Substitutions in a nanobody against a Bacteroidales lipocalin family protein

The target is a lipocalin family protein from Bacteroidales: MENITGKWTFNEEFECGTDKGFAYLEQNGERVVGYLEYEECIEDESPFMVRQMVEGTIKGNKIYLKGVEVLSPEGEPLPNYNLDTLEGTYTHEKKIVGHSYDSEDICGVFVMSREE

The starting nanobody, numbered sequentially along its chain, is: QVQLQESGGGLVQAGGSLRLSCAASGRFSYILFMGWYRQAPGKEREFVATISYGGRTDYADSVKGRFTISRDNAKNTVYLQMNSLKPEDTAVYYCAAALYVVTLDLRDESAYQYWGQGTQVTVSS

Here is the predicted structure of the unmutated complex.
Amino acid sequence: MENITGKWTFNEEFECGTDKGFAYLEQNGERVVGYLEYEECIEDESPFMVRQMVEGTIKGNKIYLKGVEVLSPEGEPLPNYNLDTLEGTYTHEKKIVGHSYDSEDICGVFVMSREE
Amino acid sequence: QVQLQESGGGLVQAGGSLRLSCAASGRFSYILFMGWYRQAPGKEREFVATISYGGRTDYADSVKGRFTISRDNAKNTVYLQMNSLKPEDTAVYYCAAALYVVTLDLRDESAYQYWGQGTQVTVSS
């Protein structure tokens, strides 16, 4: 598995909406930190931008990320936004694909691909 | 809202050493990039060194081999060890920090959202 440091496109689909944007990940050994920044589109609501700070670990080709704080693009806290847990697999197609869960057990599927 | 507090500047003879520190405080989970810039009298501010959260470093050619940037992620503090100092190193040294990616060109000042007040380093001949 290659070092995953860098910028990734981020696309996620869940029951009531979608997230589209990017992730920045920085790997240090088996540890990873970074953030997801995306536009969230929920049924019957205006789209809005989110930055979710994440940290986690890499074990083999598995990547485990947990949200630690959610911010607006301006850096203001969004305390009512649920933190996500993301469990992904680094594929031989050099994508990270997996599932996400929030504190209310809303599940999604996501794909990350490197930006060129 | 991040505050950067620099310390460790002062007067030193040519050939000597100084260690600068910059501690970040405020509301953040972690800091992705931290760096050092300097400005001599009558000159534009210039890049000195940068370090990512993961420990990847870059240096201006004029300081490479003499200066070492490091960071303590637990304390959100960046350090600049300056050895073999020369009179041309005399400047105000500024700490910079980025919480999110604007550009991956980390030598560009626009990569950083927060700046310290600066600390004076004076190298006498």
């Amino acid at each position: 598995m290659e070092n995953i440091t860098g910028k990734w496109t981020f696309n996620e689909e869940f029951e009531c909406g979608t997230d589209k944007g990017f992730a920045y990940l920085e790997q240090n050994g088996e540890r990873v930190v970074g953030y997801l920044e995306y536009e969230e589109c929920i049924e019957d609501e205006s789209p809005f931008m989110v930055r979710q700070m994440v940290e986690g670990t890499i074990k083999g080709n598995k990547i485990y990320l947990k949200g630690v704080e959610v911010l607006s693009p301006e850096g203001e806290p969004l305390p009512n936004y649920n933190l996500d847990t993301l469990e992904g697999t680094y594929t031989h197609e050099k994508k990270i694909v997996g599932h996400s869960y929030d504190s209310e057990d809303i599940c999604g599927v996501f794909v990350m691909s490197r930006e060129e | 809202q991040v505050q950067l507090q620099e310390s460790g500047g002062g007067l030193v003879q040519a050939g000597g050493s100084l260690r600068l520190s910059c501690a970040a405080s405020g509301r953040f989970s972690y800091i992705l990039f931290m760096g050092w810039y300097r400005q001599a009298p009558g000159k534009e501010r210039e890049f000195v060194a940068t370090i990512s959260y993961g420990g990847r470093t870059d240096y201006a050619d004029s300081v490479k081999g003499r200066f070492t940037i490091s960071r303590d992620n637990a304390k959100n503090t960046v350090y600049l060890q300056m050895n073999s100092l020369k009179p041309e190193d005399t400047a105000v040294y500024y700490c910079a920090a980025a919480l999110y990616v604007v550009t991956l060109d980390l030598r560009d000042e626009s990569a950083y959202q927060y700046w310290g007040q600066g600390t004076q380093v004076t190298v006498s001949s």

All structures and binding outcomes here are computed predictions, not laboratory measurements.

Which direction does predicted binding move when the starting nanobody takes Gly54Phe and Leu104Glu? Upward. In CDR2, Gly54 offers only a backbone hydrogen bond to target Glu26. Phe54 keeps that bond and lies against target Glu26, Gln27, Asn28, Arg31, Val32 and Val33, where even the polar side chains have carbon atoms that a ring can cover. In CDR3, position 104 trades a faint contact with target Tyr24 for one with Lys7. The ring is a plausible source of the gain, although neither substitution is tested alone. Both are kept, forming the baseline for the next comparison.

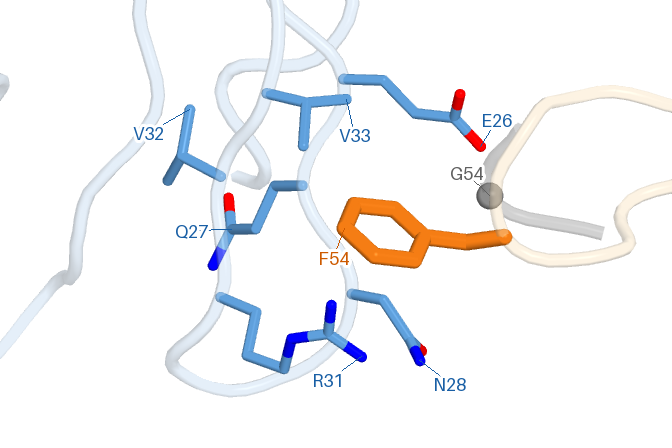
Gly54Phe beside target Glu26 to Asn28 and Arg31 to Val33, with the old side chain gray, the new one orange and the target's residues blue. The close-ups each come from a single predicted structure, whose polar contacts are dashed; the text follows the consensus of the predictions, so the two can differ.

Is Phe54Lys with Tyr100Gln predicted to enhance affinity, reduce it or leave it alone? It is predicted to reduce it greatly. The design removes both the CDR2 ring at 54 and a CDR3 ring that rests on target Tyr35 and Arg51. No reliable bound arrangement emerges, so the loss of aromatic packing is only an inferred cause.

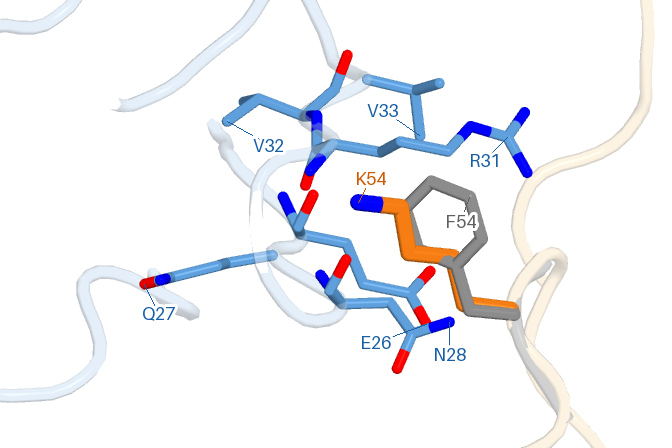
Phe54Lys laid onto the baseline's pose, near target Glu26, Arg31 and Val33.

If the binder carries Ser29Pro, Glu104Leu and Leu106Arg, is its binding expected to get stronger? No, it is expected to weaken. In CDR1, Ser29 touches target Met53 and hydrogen bonds to Glu69, whereas Pro29 nestles against Met53, Val68 and Glu69 without that bond. In CDR3, Leu104 meets target Lys7 and Tyr24 but cannot complement the lysine's charge as glutamate could. Position 106 has no lasting contact either way. The loss cannot be assigned to one substitution.

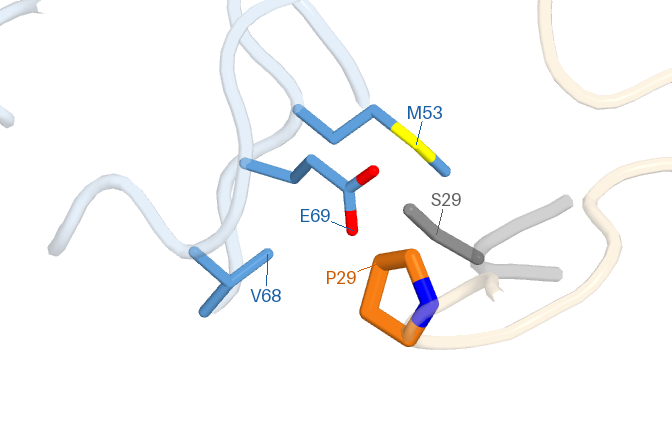
Ser29Pro with target Met53, Val68 and Glu69.

Does the design with Tyr53His and Phe54Ile bind more tightly than the baseline in the model? No, its modelled binding is far weaker. In the baseline, both CDR2 rings touch target Val33, and both backbones hydrogen bond to target Glu26. The smaller replacements may cover this patch poorly, but the design cannot be placed reliably enough to tell.

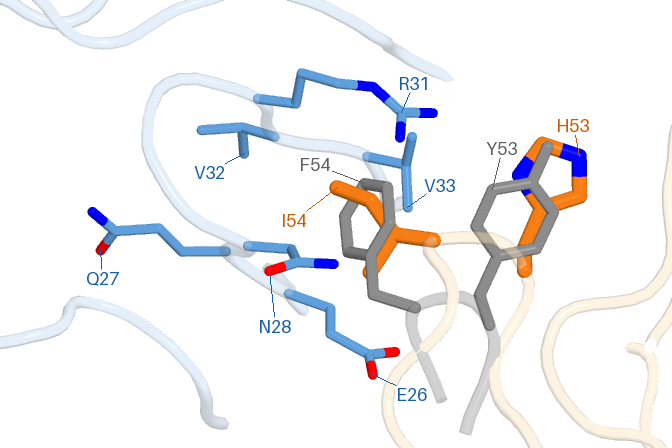
Tyr53His and Phe54Ile near target Glu26, Asn28 and Val33.

Which way does computed binding go with Tyr30Trp, Phe33Leu and Leu99Tyr? Sharply downward. In CDR1, Tyr30 hydrogen bonds to the backbone of target Gly34 and Val54. Tryptophan, bulkier and without a hydroxyl, still touches target Gly34 and Met53 but loses those bonds and the contact with Val33. Leu33 gives up the contact that Phe33 makes with target Tyr24, while Tyr99 in CDR3, like the leucine before it, only grazes the target. Binder Ser29 and Leu32 lose contacts too, which suggests a disturbed CDR1 without singling out a substitution.

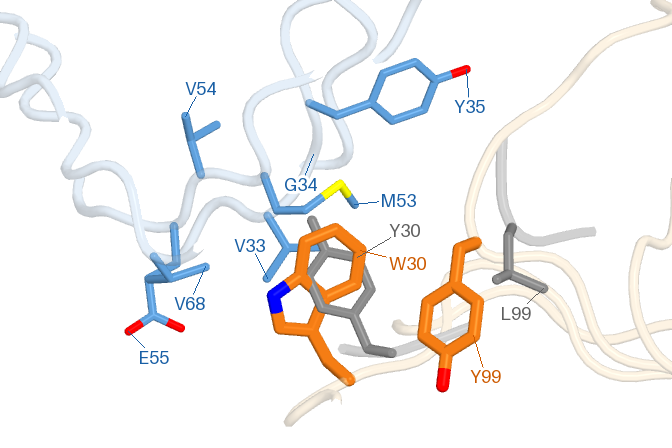
Tyr30Trp and Leu99Tyr among target Gly34, Tyr35, Met53 and Val54.

How is Phe54His classed in the predictions: affinity-enhancing, affinity-reducing or neutral? It is predicted to be strongly affinity-reducing. The broad contact of Phe54 around target Glu26 and Val33 gives way to a complex whose arrangement is uncertain. This lone substitution shows that a ring as such is not enough, and suggests that the patch suits the larger, less polar phenyl group.

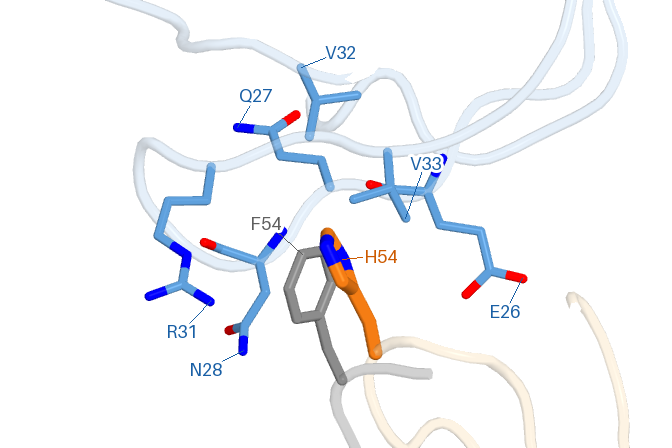
Phe54His beside target Glu26, Arg31 and Val33.

Would Val102Pro strengthen the nanobody's predicted binding? Yes, it would. Val102 in CDR3 makes no lasting contact, and Pro102 only brushes target Lys7, but nearby binder Glu104 now settles against that lysine. Proline restricts the backbone, so it may help by holding the loop in a useful shape. Pro102 joins Phe54 and Glu104 in the baseline.

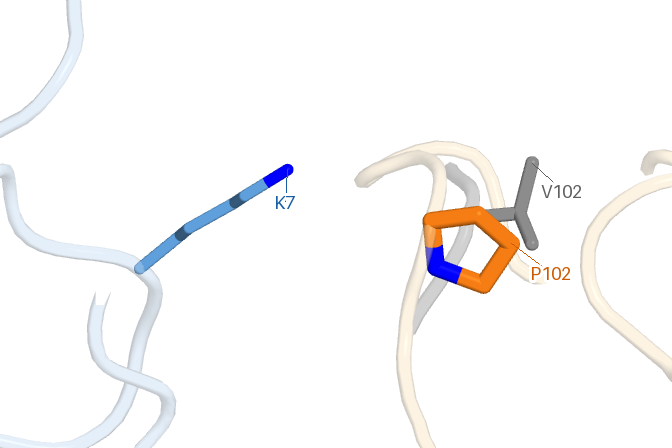
Val102Pro and target Lys7.

Is the design with Phe54Gly and Glu104Leu expected to bind more tightly than this baseline? No, weaker binding is expected. Both positions return to their starting residues. Gly54 only skims target Glu26 and Asn28, and binder Tyr53 loses its backbone bond to Glu26. Leu104 removes a possible repulsion from target Glu115 but scarcely reaches Lys7. The pairing of Phe54 and Glu104 is therefore still preferred with Pro102 present.

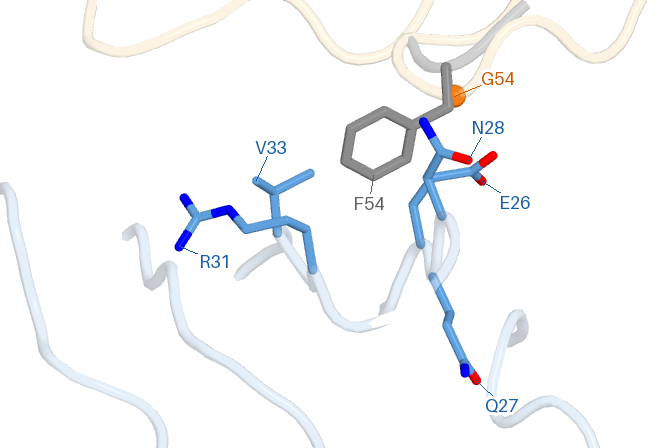
Phe54Gly near target Glu26, Asn28 and Val33.

Where does modelled binding move with Phe54Gly, Pro102Thr and Glu104Leu? Far downward. Gly54 retains the backbone bond to target Glu26 but none of the ring's packing, Thr102 has no persistent contact, and position 104 shifts from target Lys7 to Tyr24. This design differs from the previous one only at 102, so its larger drop supports a role for proline there, perhaps through loop shape.

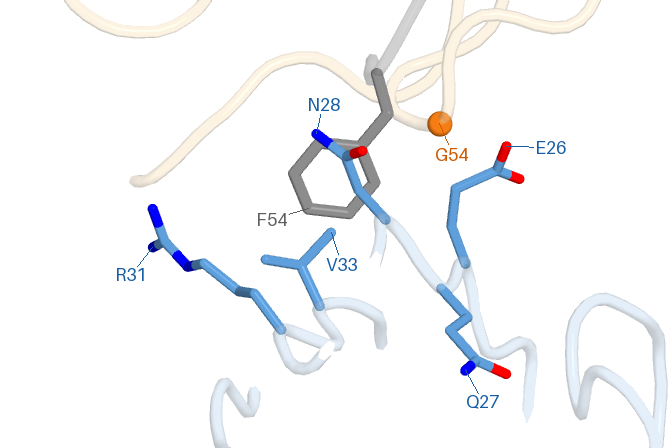
Phe54Gly with target Glu26, Gln27 and Arg31.

Do Phe54Pro and Gly55Arg together count as enhancing, reducing or neutral for predicted affinity? Reducing, by a wide margin. In the baseline, Phe54 covers the patch around target Glu26, which Gly55 just brushes. The new design yields no trustworthy placement. Proline lacks both an aromatic ring and a backbone NH, and arginine may crowd the CDR2 loop, but these explanations remain conjecture.

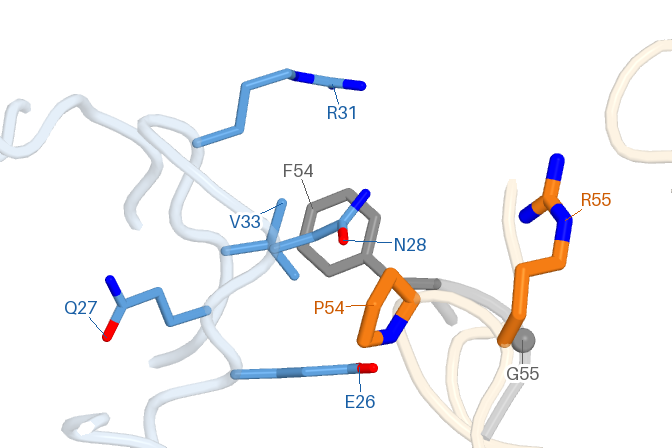
Phe54Pro and Gly55Arg laid onto the baseline's pose, beside target Glu26, Arg31 and Val33.

If the binder carries Ser52Thr, Phe54Ile and Gly55Lys, does computed binding get stronger? No, it is computed to weaken greatly. The original CDR2 residues all lie by target Glu26, with Ser52 hydrogen bonding to it. Threonine and isoleucine branch close to the backbone, and lysine adds bulk where there was none, so the loop may fit badly. The modelled complex is too uncertain to show new contacts.

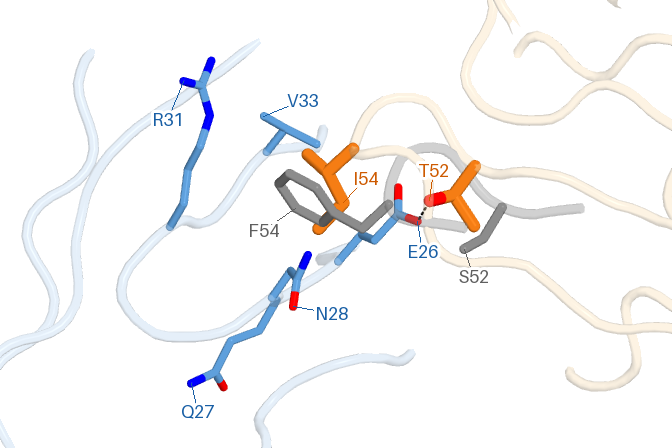
Ser52Thr and Phe54Ile near target Glu26, Asn28 and Val33.

Is the Phe54Asn design predicted to hold the target more tightly than the baseline? No, its predicted binding is weaker. Asn54 hydrogen bonds with target Glu26 and Asn28 and touches Val33, but covers less of the patch than phenylalanine. Binder Ser52 and Tyr53 also lose their bonds to Glu26. The new polar contacts apparently do not repay these losses.

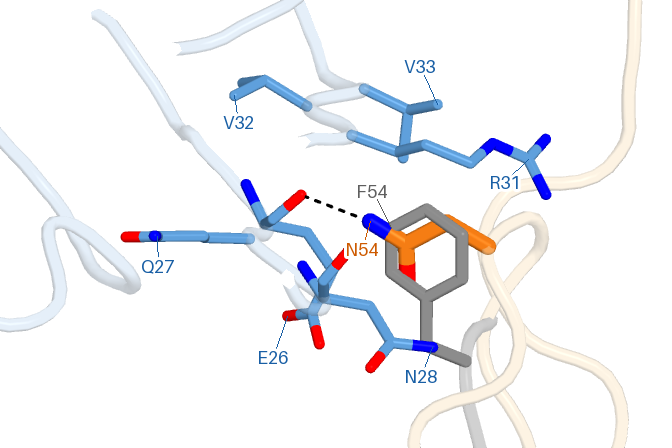
Phe54Asn among target Glu26, Asn28 and Val33.

In which direction does Ser52Lys take predicted binding? Downward. A lysine beside target Glu26 might seem a good match, but Lys52 merely leans on it, without the hydrogen bond that serine makes. Binder Arg56 also loses its salt bridge to that glutamate. The long side chain probably disrupts a polar network in which the small one fits.

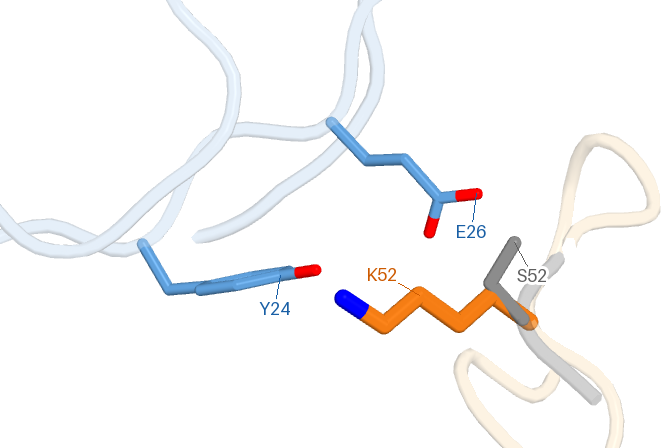
Ser52Lys with target Tyr24 and Glu26.

Is the expected effect of Gly55His with Pro102Glu affinity-enhancing, affinity-reducing or neutral? It is expected to be affinity-reducing. Gly55 lightly touches target Glu26, and Pro102 target Lys7, while neither replacement keeps a stable contact, despite the negative charge of Glu102. Such faint contacts explain little. Glycine and proline both have unusual backbone preferences, so altered loop shape is a possible cause.

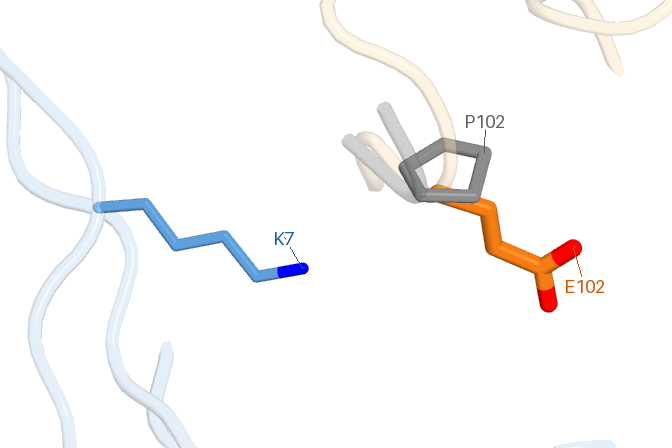
Pro102Glu and target Lys7.

Would Ser29Pro, Ser110Glu and Tyr112Phe make modelled binding stronger? Yes, it is modelled as stronger. Pro29 again exchanges a hydrogen bond to target Glu69 for packing against Met53, Val68 and Glu69, a partly hydrophobic surface that suits its ring. CDR3 positions 110 and 112 have no sustained contact before or after. Elsewhere, binder Leu99 gains packing with target Met53 and Leu71, and binder Tyr100 with Leu71, while binder Val101 and Glu104 lose theirs with target Tyr24 and Lys7 respectively. Pro29 also appears in an earlier design that fares worse, so it cannot take the credit alone. All three substitutions are kept.

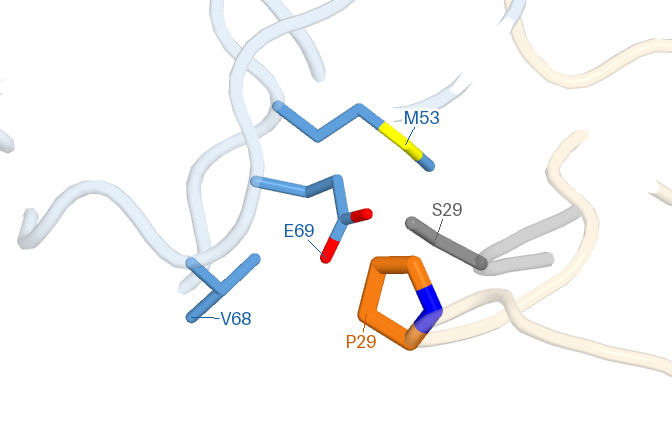
Ser29Pro beside target Met53, Val68 and Glu69.

The best design overall carries Ser29Pro, Gly54Phe, Val102Pro, Leu104Glu, Ser110Glu and Tyr112Phe. It has a confidently modelled interface and is predicted to bind far better than the starting nanobody: QVQLQESGGGLVQAGGSLRLSCAASGRFPYILFMGWYRQAPGKEREFVATISYFGRTDYADSVKGRFTISRDNAKNTVYLQMNSLKPEDTAVYYCAAALYVPTEDLRDEEAFQYWGQGTQVTVSS

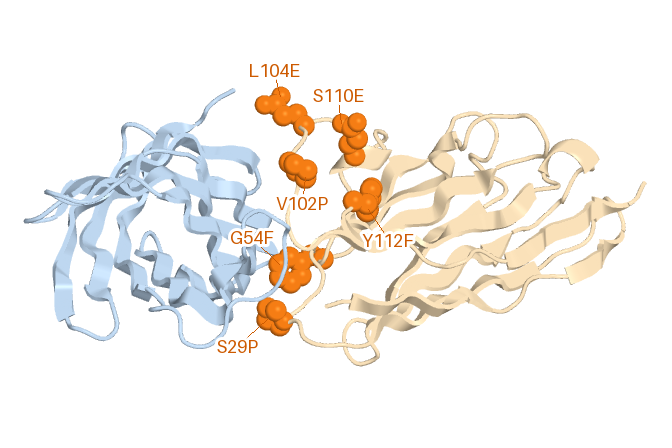
The whole final complex, with the target pale blue, the binder pale orange and the side chains that differ from the start as orange spheres.

Against this target, the predictions most clearly favor a CDR2 fitted around target Glu26 and Val33. Phenylalanine at binder position 54 covers that patch beside Tyr53, while a small Ser52 hydrogen bonds to the glutamate and a positive Arg56 forms a salt bridge with it. Every design that replaces Phe54 fares worse, as does lysine at 52. Keeping Gly55 looks prudent, although it is never changed alone.

In CDR1, the favored design has Tyr30 bonding to the target's backbone, hydrophobic Leu32 and Phe33 against target Tyr24, and Pro29 and Arg27 by target Glu69. In CDR3, Leu99 and Tyr100 between them cover target Tyr35, Arg51, Met53 and Leu71, and Glu104 pairs with target Lys7. Support for these residues comes from contacts or combined substitutions, whereas Pro102 improves predicted binding on its own. Overall, the predictions favor preserving aromatic packing and existing hydrogen bonds, and avoiding smaller or more polar replacements for the interface rings or long, positively charged side chains at binder positions 52, 54 and 55.